# Tuning a minibinder against a Paenibacillus thioredoxin

The starting design is a helical minibinder of 79 residues, set against a thiol-disulfide isomerase/thioredoxin from Paenibacillus, or possibly one domain of it. Every structure here, and every verdict on whether a mutation helps, hurts or leaves binding alone, is computed rather than measured.

Target sequence: MNRIDNQQQFQDEIAQDKYTIMKFDATWCPDCKNLDRFIGDIVSEHKDKSFFAVDSEQFDTLAEKYDVRGIPSLLVFRNGQKLDHLHSKFAKTPTQIREYLNKLAVSSAGK

Starting binder: DEVDEEDFRIFDRFMREFNEEGGITFEDFFERLRRRLGGRISEDIIEEFRDEDYFTTRRQFIRFLRRNGIIDLLREALQ

Co-folded model of the target and the binder:
Amino acid sequence: MNRIDNQQQFQDEIAQDKYTIMKFDATWCPDCKNLDRFIGDIVSEHKDKSFFAVDSEQFDTLAEKYDVRGIPSLLVFRNGQKLDHLHSKFAKTPTQIREYLNKLAVSSAGK
Amino acid sequence: DEVDEEDFRIFDRFMREFNEEGGITFEDFFERLRRRLGGRISEDIIEEFRDEDYFTTRRQFIRFLRRNGIIDLLREALQ
Repeated sequence: MNRIDNQQQFQDEIAQDKYTIMKFDATWCPDCKNLDRFIGDIVSEHKDKSFFAVDSEQFDTLAEKYDVRGIPSLLVFRNGQKLDHLHSKFAKTPTQIREYLNKLAVSSAGK
Repeated sequence: DEVDEEDFRIFDRFMREFNEEGGITFEDFFERLRRRLGGRISEDIIEEFRDEDYFTTRRQFIRFLRRNGIIDLLREALQ
């Protein structure tokens, strides 16, 4: 999964006319390391979407702006708008992530 | 009463031990804390952590631990 390197890149990616998923994480975070073990396969199942990782400590202003309260969190963007938010308490297992993203895939199929 | 450099060092030392012993999740982290510190940690701490979905930085997490007396207990146990 590609990582966000700067704020301008974040802004450019969320502005696309497709679903862009921003995963907020941190290197110290145990649950984030656990998620990294399985999310690659799930990302490969959703080629209609863009996925990026965002370090919540490096980009604390983005985390604050978009109300990221725990990690890992998945935030859904399109056309510069935050459309949805998978909170950290619901982002712990492969099943939770797959079911969440599958619901979005149905919504995005017409574009 | 803010998180200081010693608080970071204490946390990072425990986190290193946790990682070296194969720790994977926050639930594992709190279980390891309870094993290390025994009954000196409130039974409610795990529930309080789960209710406070507000930890995006290491400083914020350490502040939570410090507020609950855990940093002081770890300092004592790691000496």

The binder covers two neighboring patches. At one, its F26 lies across target W28, C29, P30 and D31, while its F18 rests on P30 and its R58 and F61 lean against W28. At the other, the binder loop from D53 to T57 follows target V68 to I71, making backbone hydrogen bonds with R69. Each variant is compared with the baseline, the best design so far.

## F26M and D53R

Together, F26M and D53R leave predicted affinity about level, so neither is kept. Methionine holds target P30 and D31 but lets go of W28 and C29. The arginine gives up aspartate's hydrogen bond to target S88 and only grazes R69.

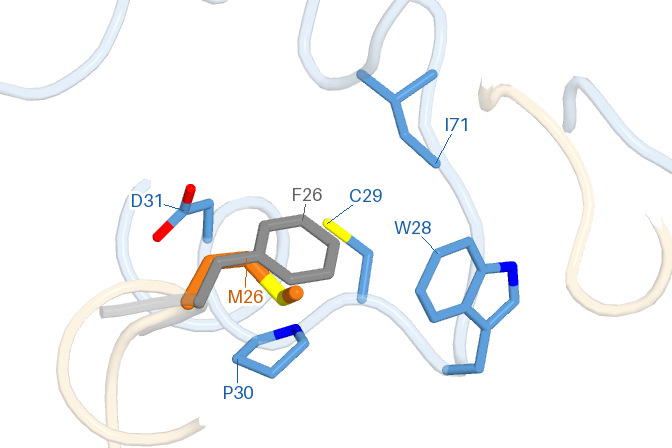
F26M, with the old side chain in gray, the new in orange, and target W28, C29, P30, D31 and I71 in blue. Here and below, any dashes link polar atoms that lie close in one sampled model; the text goes by what most predictions agree on, which may be fewer bonds.

## F26M

Alone, F26M also scores about the same as the baseline, which stays. Contact with target W28 and C29 again disappears, while packing against P30 and D31 and the backbone hydrogen bond to D31 survive. A flexible hydrophobic side chain can apparently stand in for the ring.

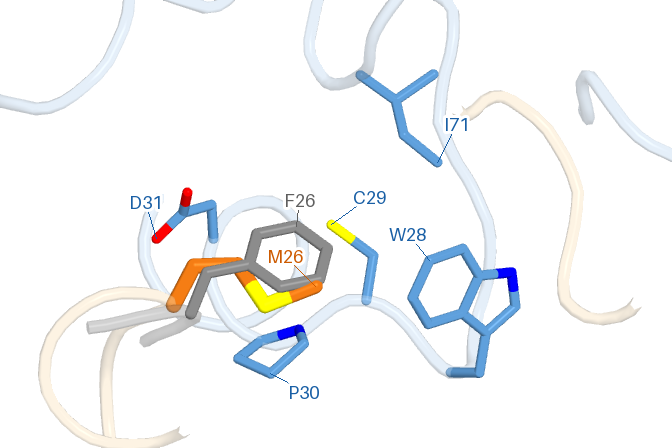
F26M beside target W28, C29, P30 and D31.

## T56I

T56I makes no appreciable predicted difference and is set aside. Isoleucine, branched like threonine, keeps the backbone hydrogen bond to target S56 and the fit along V68 to I71, though binder D53 loses its bond to target S88. The threonine hydroxyl seems dispensable.

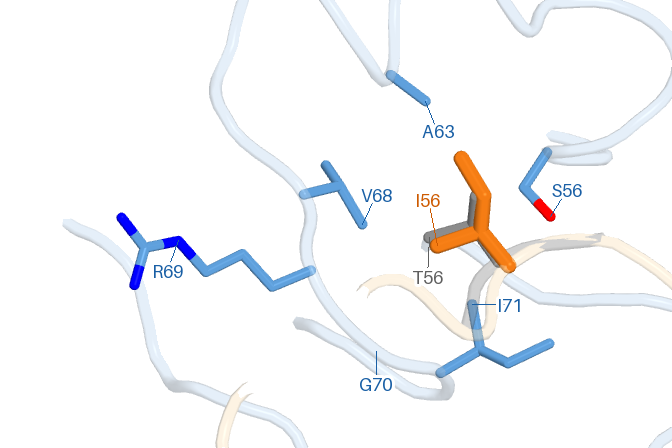
T56I with target S56, A63 and V68 through I71.

## R58F

Predicted affinity decreases with R58F. The original arginine lies against target W28 and makes a backbone hydrogen bond to E57. The variant cannot be placed reliably, so the cause is uncertain, but a long, positive side chain may suit this aromatic and acidic pair better than a rigid ring does.

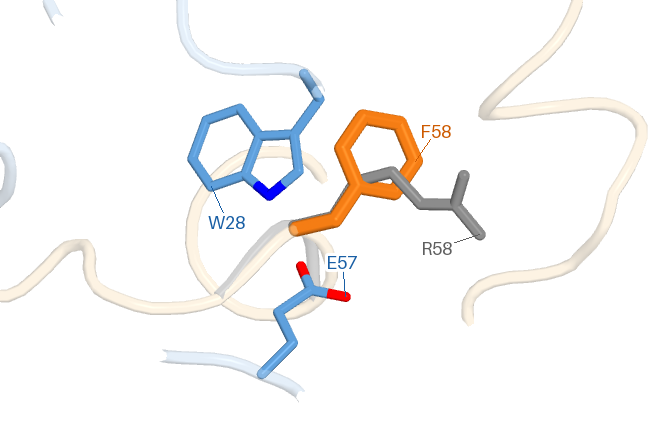
R58F next to target W28 and E57.

## N19S and F55D

The N19S and F55D variant is a poorer predicted binder. In the baseline, binder N19 hydrogen-bonds to target K33, and binder F55 pairs its backbone with target R69. With two mutations and no trustworthy pose, neither can be singled out.

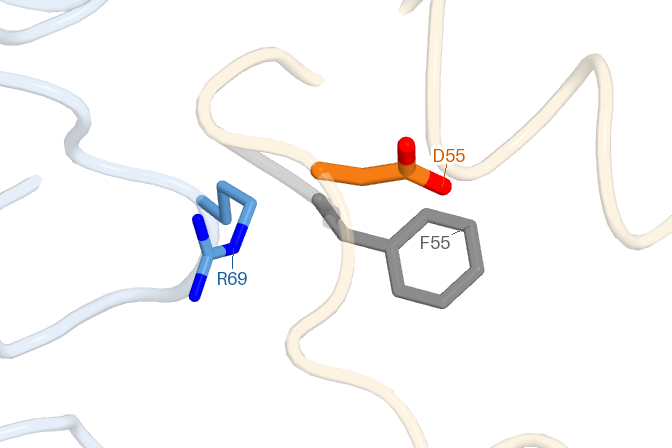
F55D near target R69.

## Y54E

Y54E brings a predicted gain and becomes the baseline. Tyrosine rests against target R69 and shares a backbone hydrogen bond with it, whereas glutamate only brushes it. Elsewhere, binder I24 gains contact with target R37. A negative charge near R69 is plausibly favorable, but no salt bridge appears, and the contacts do not clearly explain the gain.

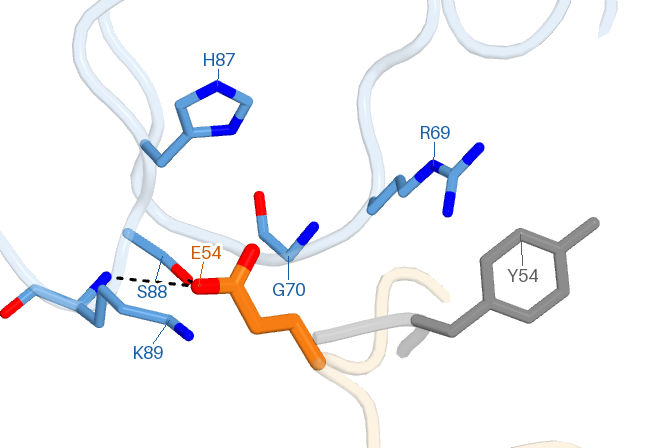
Y54E among target R69, G70, H87, S88 and K89.

## F26A and E31L

Combining F26A with E31L causes a large predicted loss. Alanine keeps the backbone hydrogen bond to target D31 but sheds all of phenylalanine's packing from W28 to D31. Binder position 31 has no stable target contact before or after, which makes the missing ring the more visible suspect, though this pair cannot prove it.

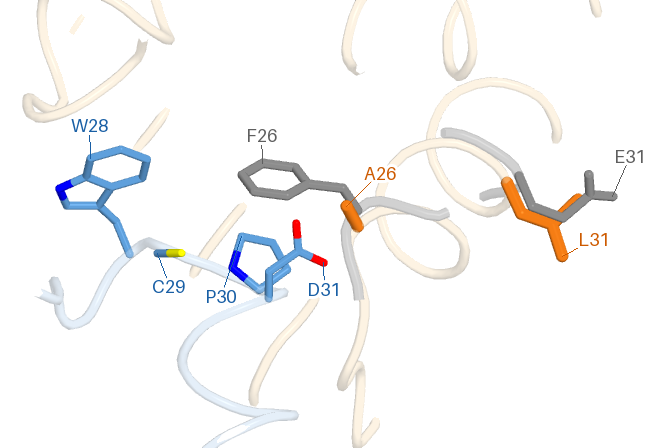
F26A and E31L with target W28, C29, P30 and D31.

## F11K and I24Y

With F11K and I24Y, the design scores far below the baseline. Binder F11 originally skims target W28, and binder I24 sits against target R37. Lysine puts a charge in place of a hydrophobic ring and tyrosine adds bulk. Either could be disruptive, but there is no dependable model of the complex to check.

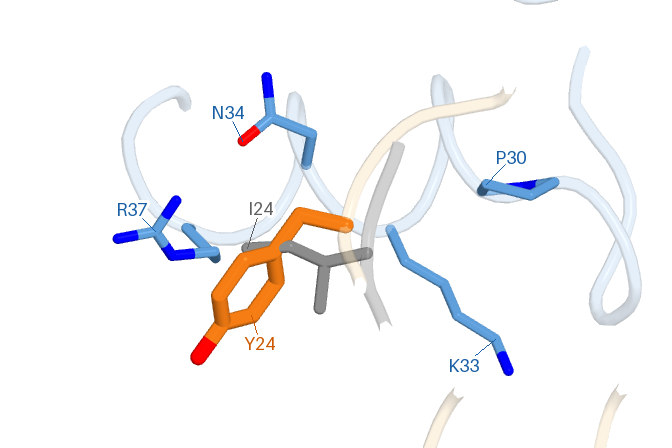
I24Y near target P30, K33, N34 and R37.

## F18W and F26A

F18W with F26A is far inferior by the score. Tryptophan retains target P30 and reaches K33, but alanine hardly meets P30 and D31 and loses the backbone hydrogen bond. New contacts elsewhere, including a salt bridge from binder D53 to target K92, evidently do not compensate.

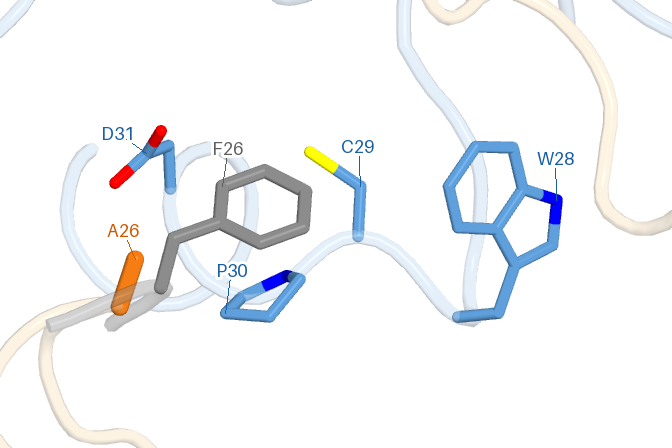
F26A facing target W28 through D31.

## L74M

L74M sharply decreases predicted affinity. Neither side chain at this position in the binder's fifth helix steadily touches the target. Yet binder F18, N19 and I24 lose their respective contacts with target P30, K33 and R37, and I24 shifts onto P30. A change in the binder's internal packing may be spreading to the interface.

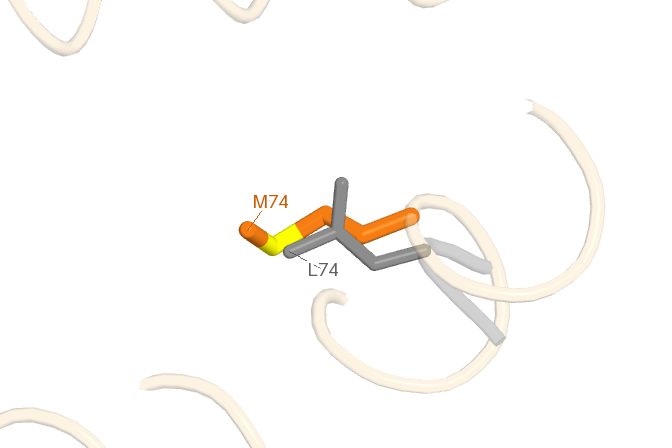
L74M, with no target residue close enough to draw.

## F18V and T25V

F18V and T25V make a much poorer predicted binder. In the baseline, binder F18 touches target P30 and binder T25 touches target N34. Valine shortens the first side chain and removes the second's hydroxyl, but without a credible pose their separate effects are unknown.

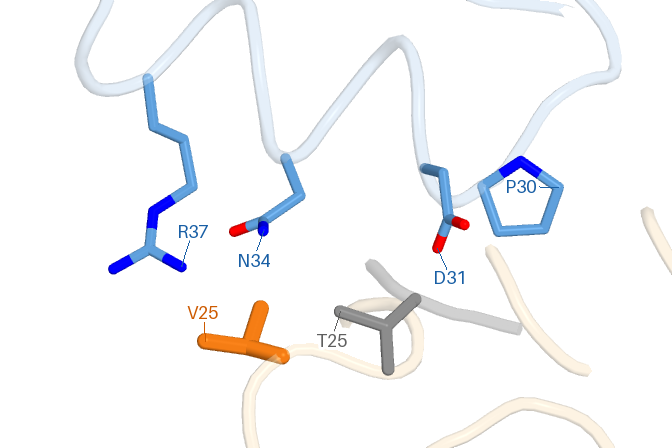
T25V, laid onto the earlier design's pose, with target P30, D31, N34 and R37.

## F26A

By itself, F26A scores below the baseline. Only its backbone hydrogen bond to target D31 remains, although binder F11 and F29 gain contact with target W28 and P30, respectively. Since methionine is tolerated, the likely requirement is enough hydrophobic bulk to cover P30 and D31. Both earlier pairs containing F26A fare worse still, suggesting that E31L and F18W each add a cost alongside it.

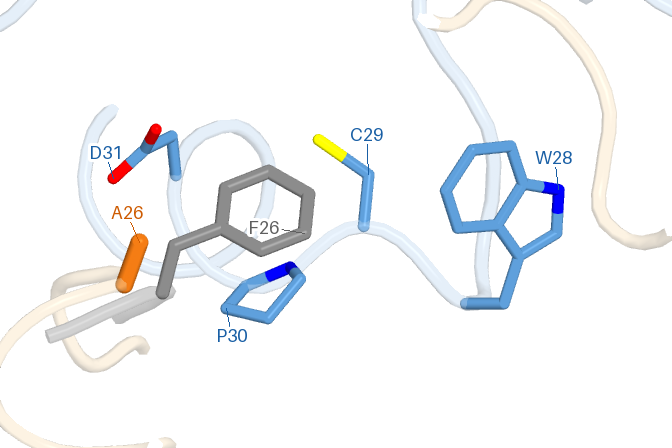
F26A beside target W28, C29, P30 and D31.

## T57I and R58F

Pairing T57I with R58F gives a large predicted loss. Both original residues contact target E57, and binder R58 also lies against target W28. The variant has no convincing placement, but two hydrophobic replacements are plausibly poor company for a glutamate.

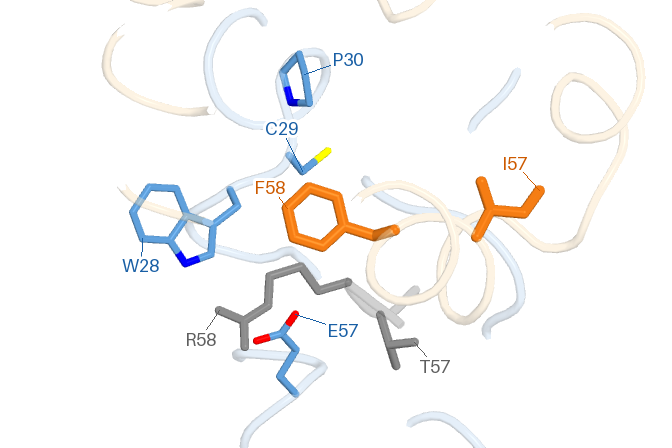
T57I and R58F with target W28, C29, P30 and E57.

## M15I and T56R

Predicted affinity increases with M15I and T56R, and both join Y54E in the baseline. Isoleucine settles on target P30, where methionine merely grazes W28. Arginine keeps the backbone hydrogen bond to target S56 and trades packing against R69 and G70 for S56 and A63. It also forms a salt bridge with target D60 and a hydrogen bond to the V68 backbone, using a reach and charge that threonine lacks.

Binder E54 and R58 now form salt bridges with target R69 and E57, respectively, while binder N19 loses its bond to target K33. Either mutation, or both, could account for the gain.

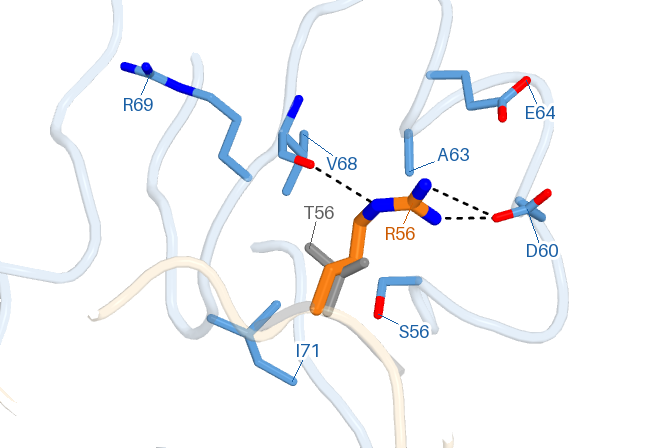
T56R among target S56, D60, A63, E64 and V68.

## F18W and E54I

The variant carrying F18W and E54I scores far below the new baseline. Tryptophan fails to hold phenylalanine's contact with target P30, and uncharged isoleucine cannot keep the salt bridge to target R69. The bridge from binder R58 to target E57 also goes. Both patches suffer, so the blame cannot be assigned to one mutation.

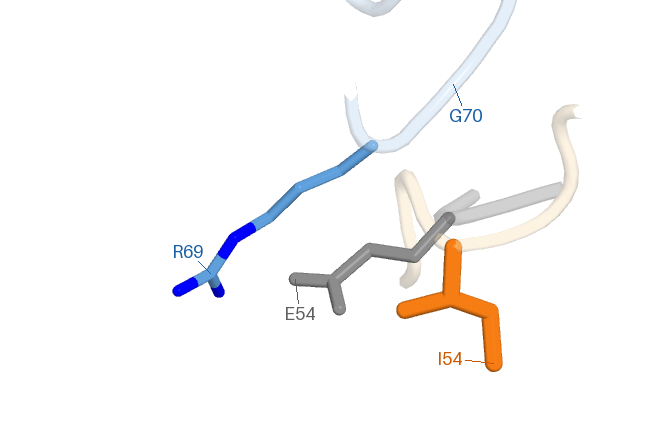
E54I beside target R69 and G70.

## G22P and I24K

G22P with I24K is superior by the score, and both are carried forward. Proline lightly touches target R37, where glycine has no lasting contact. Lysine gives up isoleucine's packing against target N34 and R37 for glancing contact with P30, D31 and N34. Binder T25 leaves target N34, and binder N19 gains a hydrogen bond to the target W28 backbone. Proline may stiffen the loop and lysine may favor the nearby acidic D31, but the contacts alone offer no clear explanation.

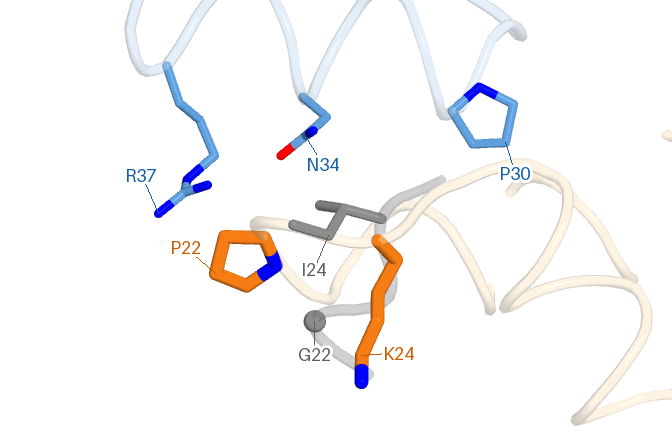
G22P and I24K near target P30, N34 and R37.

## N19Y and E54Y

Predicted affinity decreases steeply with N19Y and E54Y. Tyrosine 19 rests on target P30, replacing asparagine's hydrogen bond to the W28 backbone and its contact with K33. Tyrosine 54 forfeits the salt bridge to target R69, and binder I15 and D53 lose packing too. Swapping specific polar interactions for bulky rings may hurt at either site.

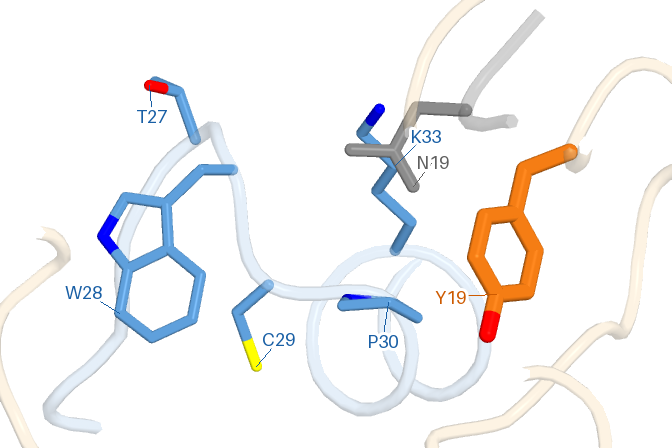
N19Y with target T27, W28, C29, P30 and K33.

## F55Q and R56Y

F55Q and R56Y produce a predicted loss, leaving the baseline in place. Glutamine keeps the backbone pairing with target R69 but not with I71. Tyrosine lies along target A63 and V68 to G70 without arginine's hydrogen bonds or its salt bridge to D60. Packing alone seems not to replace this polar network, though the two mutations are not separated.

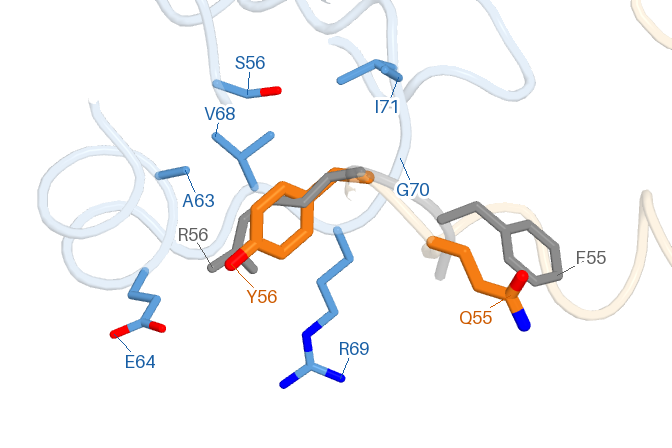
F55Q and R56Y with target S56, A63, E64 and V68 through I71.

## The final design: M15I, G22P, I24K, Y54E and T56R

The best design carries these five mutations and is a far better predicted binder than the start, with a confidently modelled interface.

Final binder: DEVDEEDFRIFDRFIREFNEEPGKTFEDFFERLRRRLGGRISEDIIEEFRDEDEFRTRRQFIRFLRRNGIIDLLREALQ

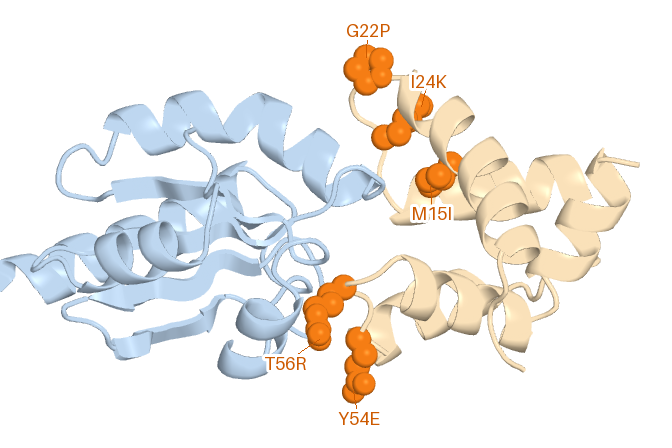
The final complex, with the target in pale blue, the binder in pale orange and side chains that differ from the start as orange spheres.

## What this target wants

The predictions favor hydrophobic cover over target W28 to D31. Binder F11, R58 and F61 meet W28, binder I15 and F18 meet P30, and binder F26 spans the patch. Position 26 needs bulk, with phenylalanine or methionine preferred to alanine. At the edge, binder N19 supplies a hydrogen bond, and P22 and K24 are favored as a pair despite little direct contact.

Along the binder's 53 to 57 loop, the predictions favor backbone pairing with target R69 and I71 through F55, flanked by complementary charges. That means glutamate at 54 for target R69 and arginine at 56 for target D60, although the arginine's gain comes together with M15I.

They disfavor shrinking binder F26, putting phenylalanine at 58 and replacing L74 with methionine, even though 74 has no steady target contact. Every variant that alters binder F18, N19 or F55 also scores lower, always with a second mutation, so keeping those residues is the cautious choice.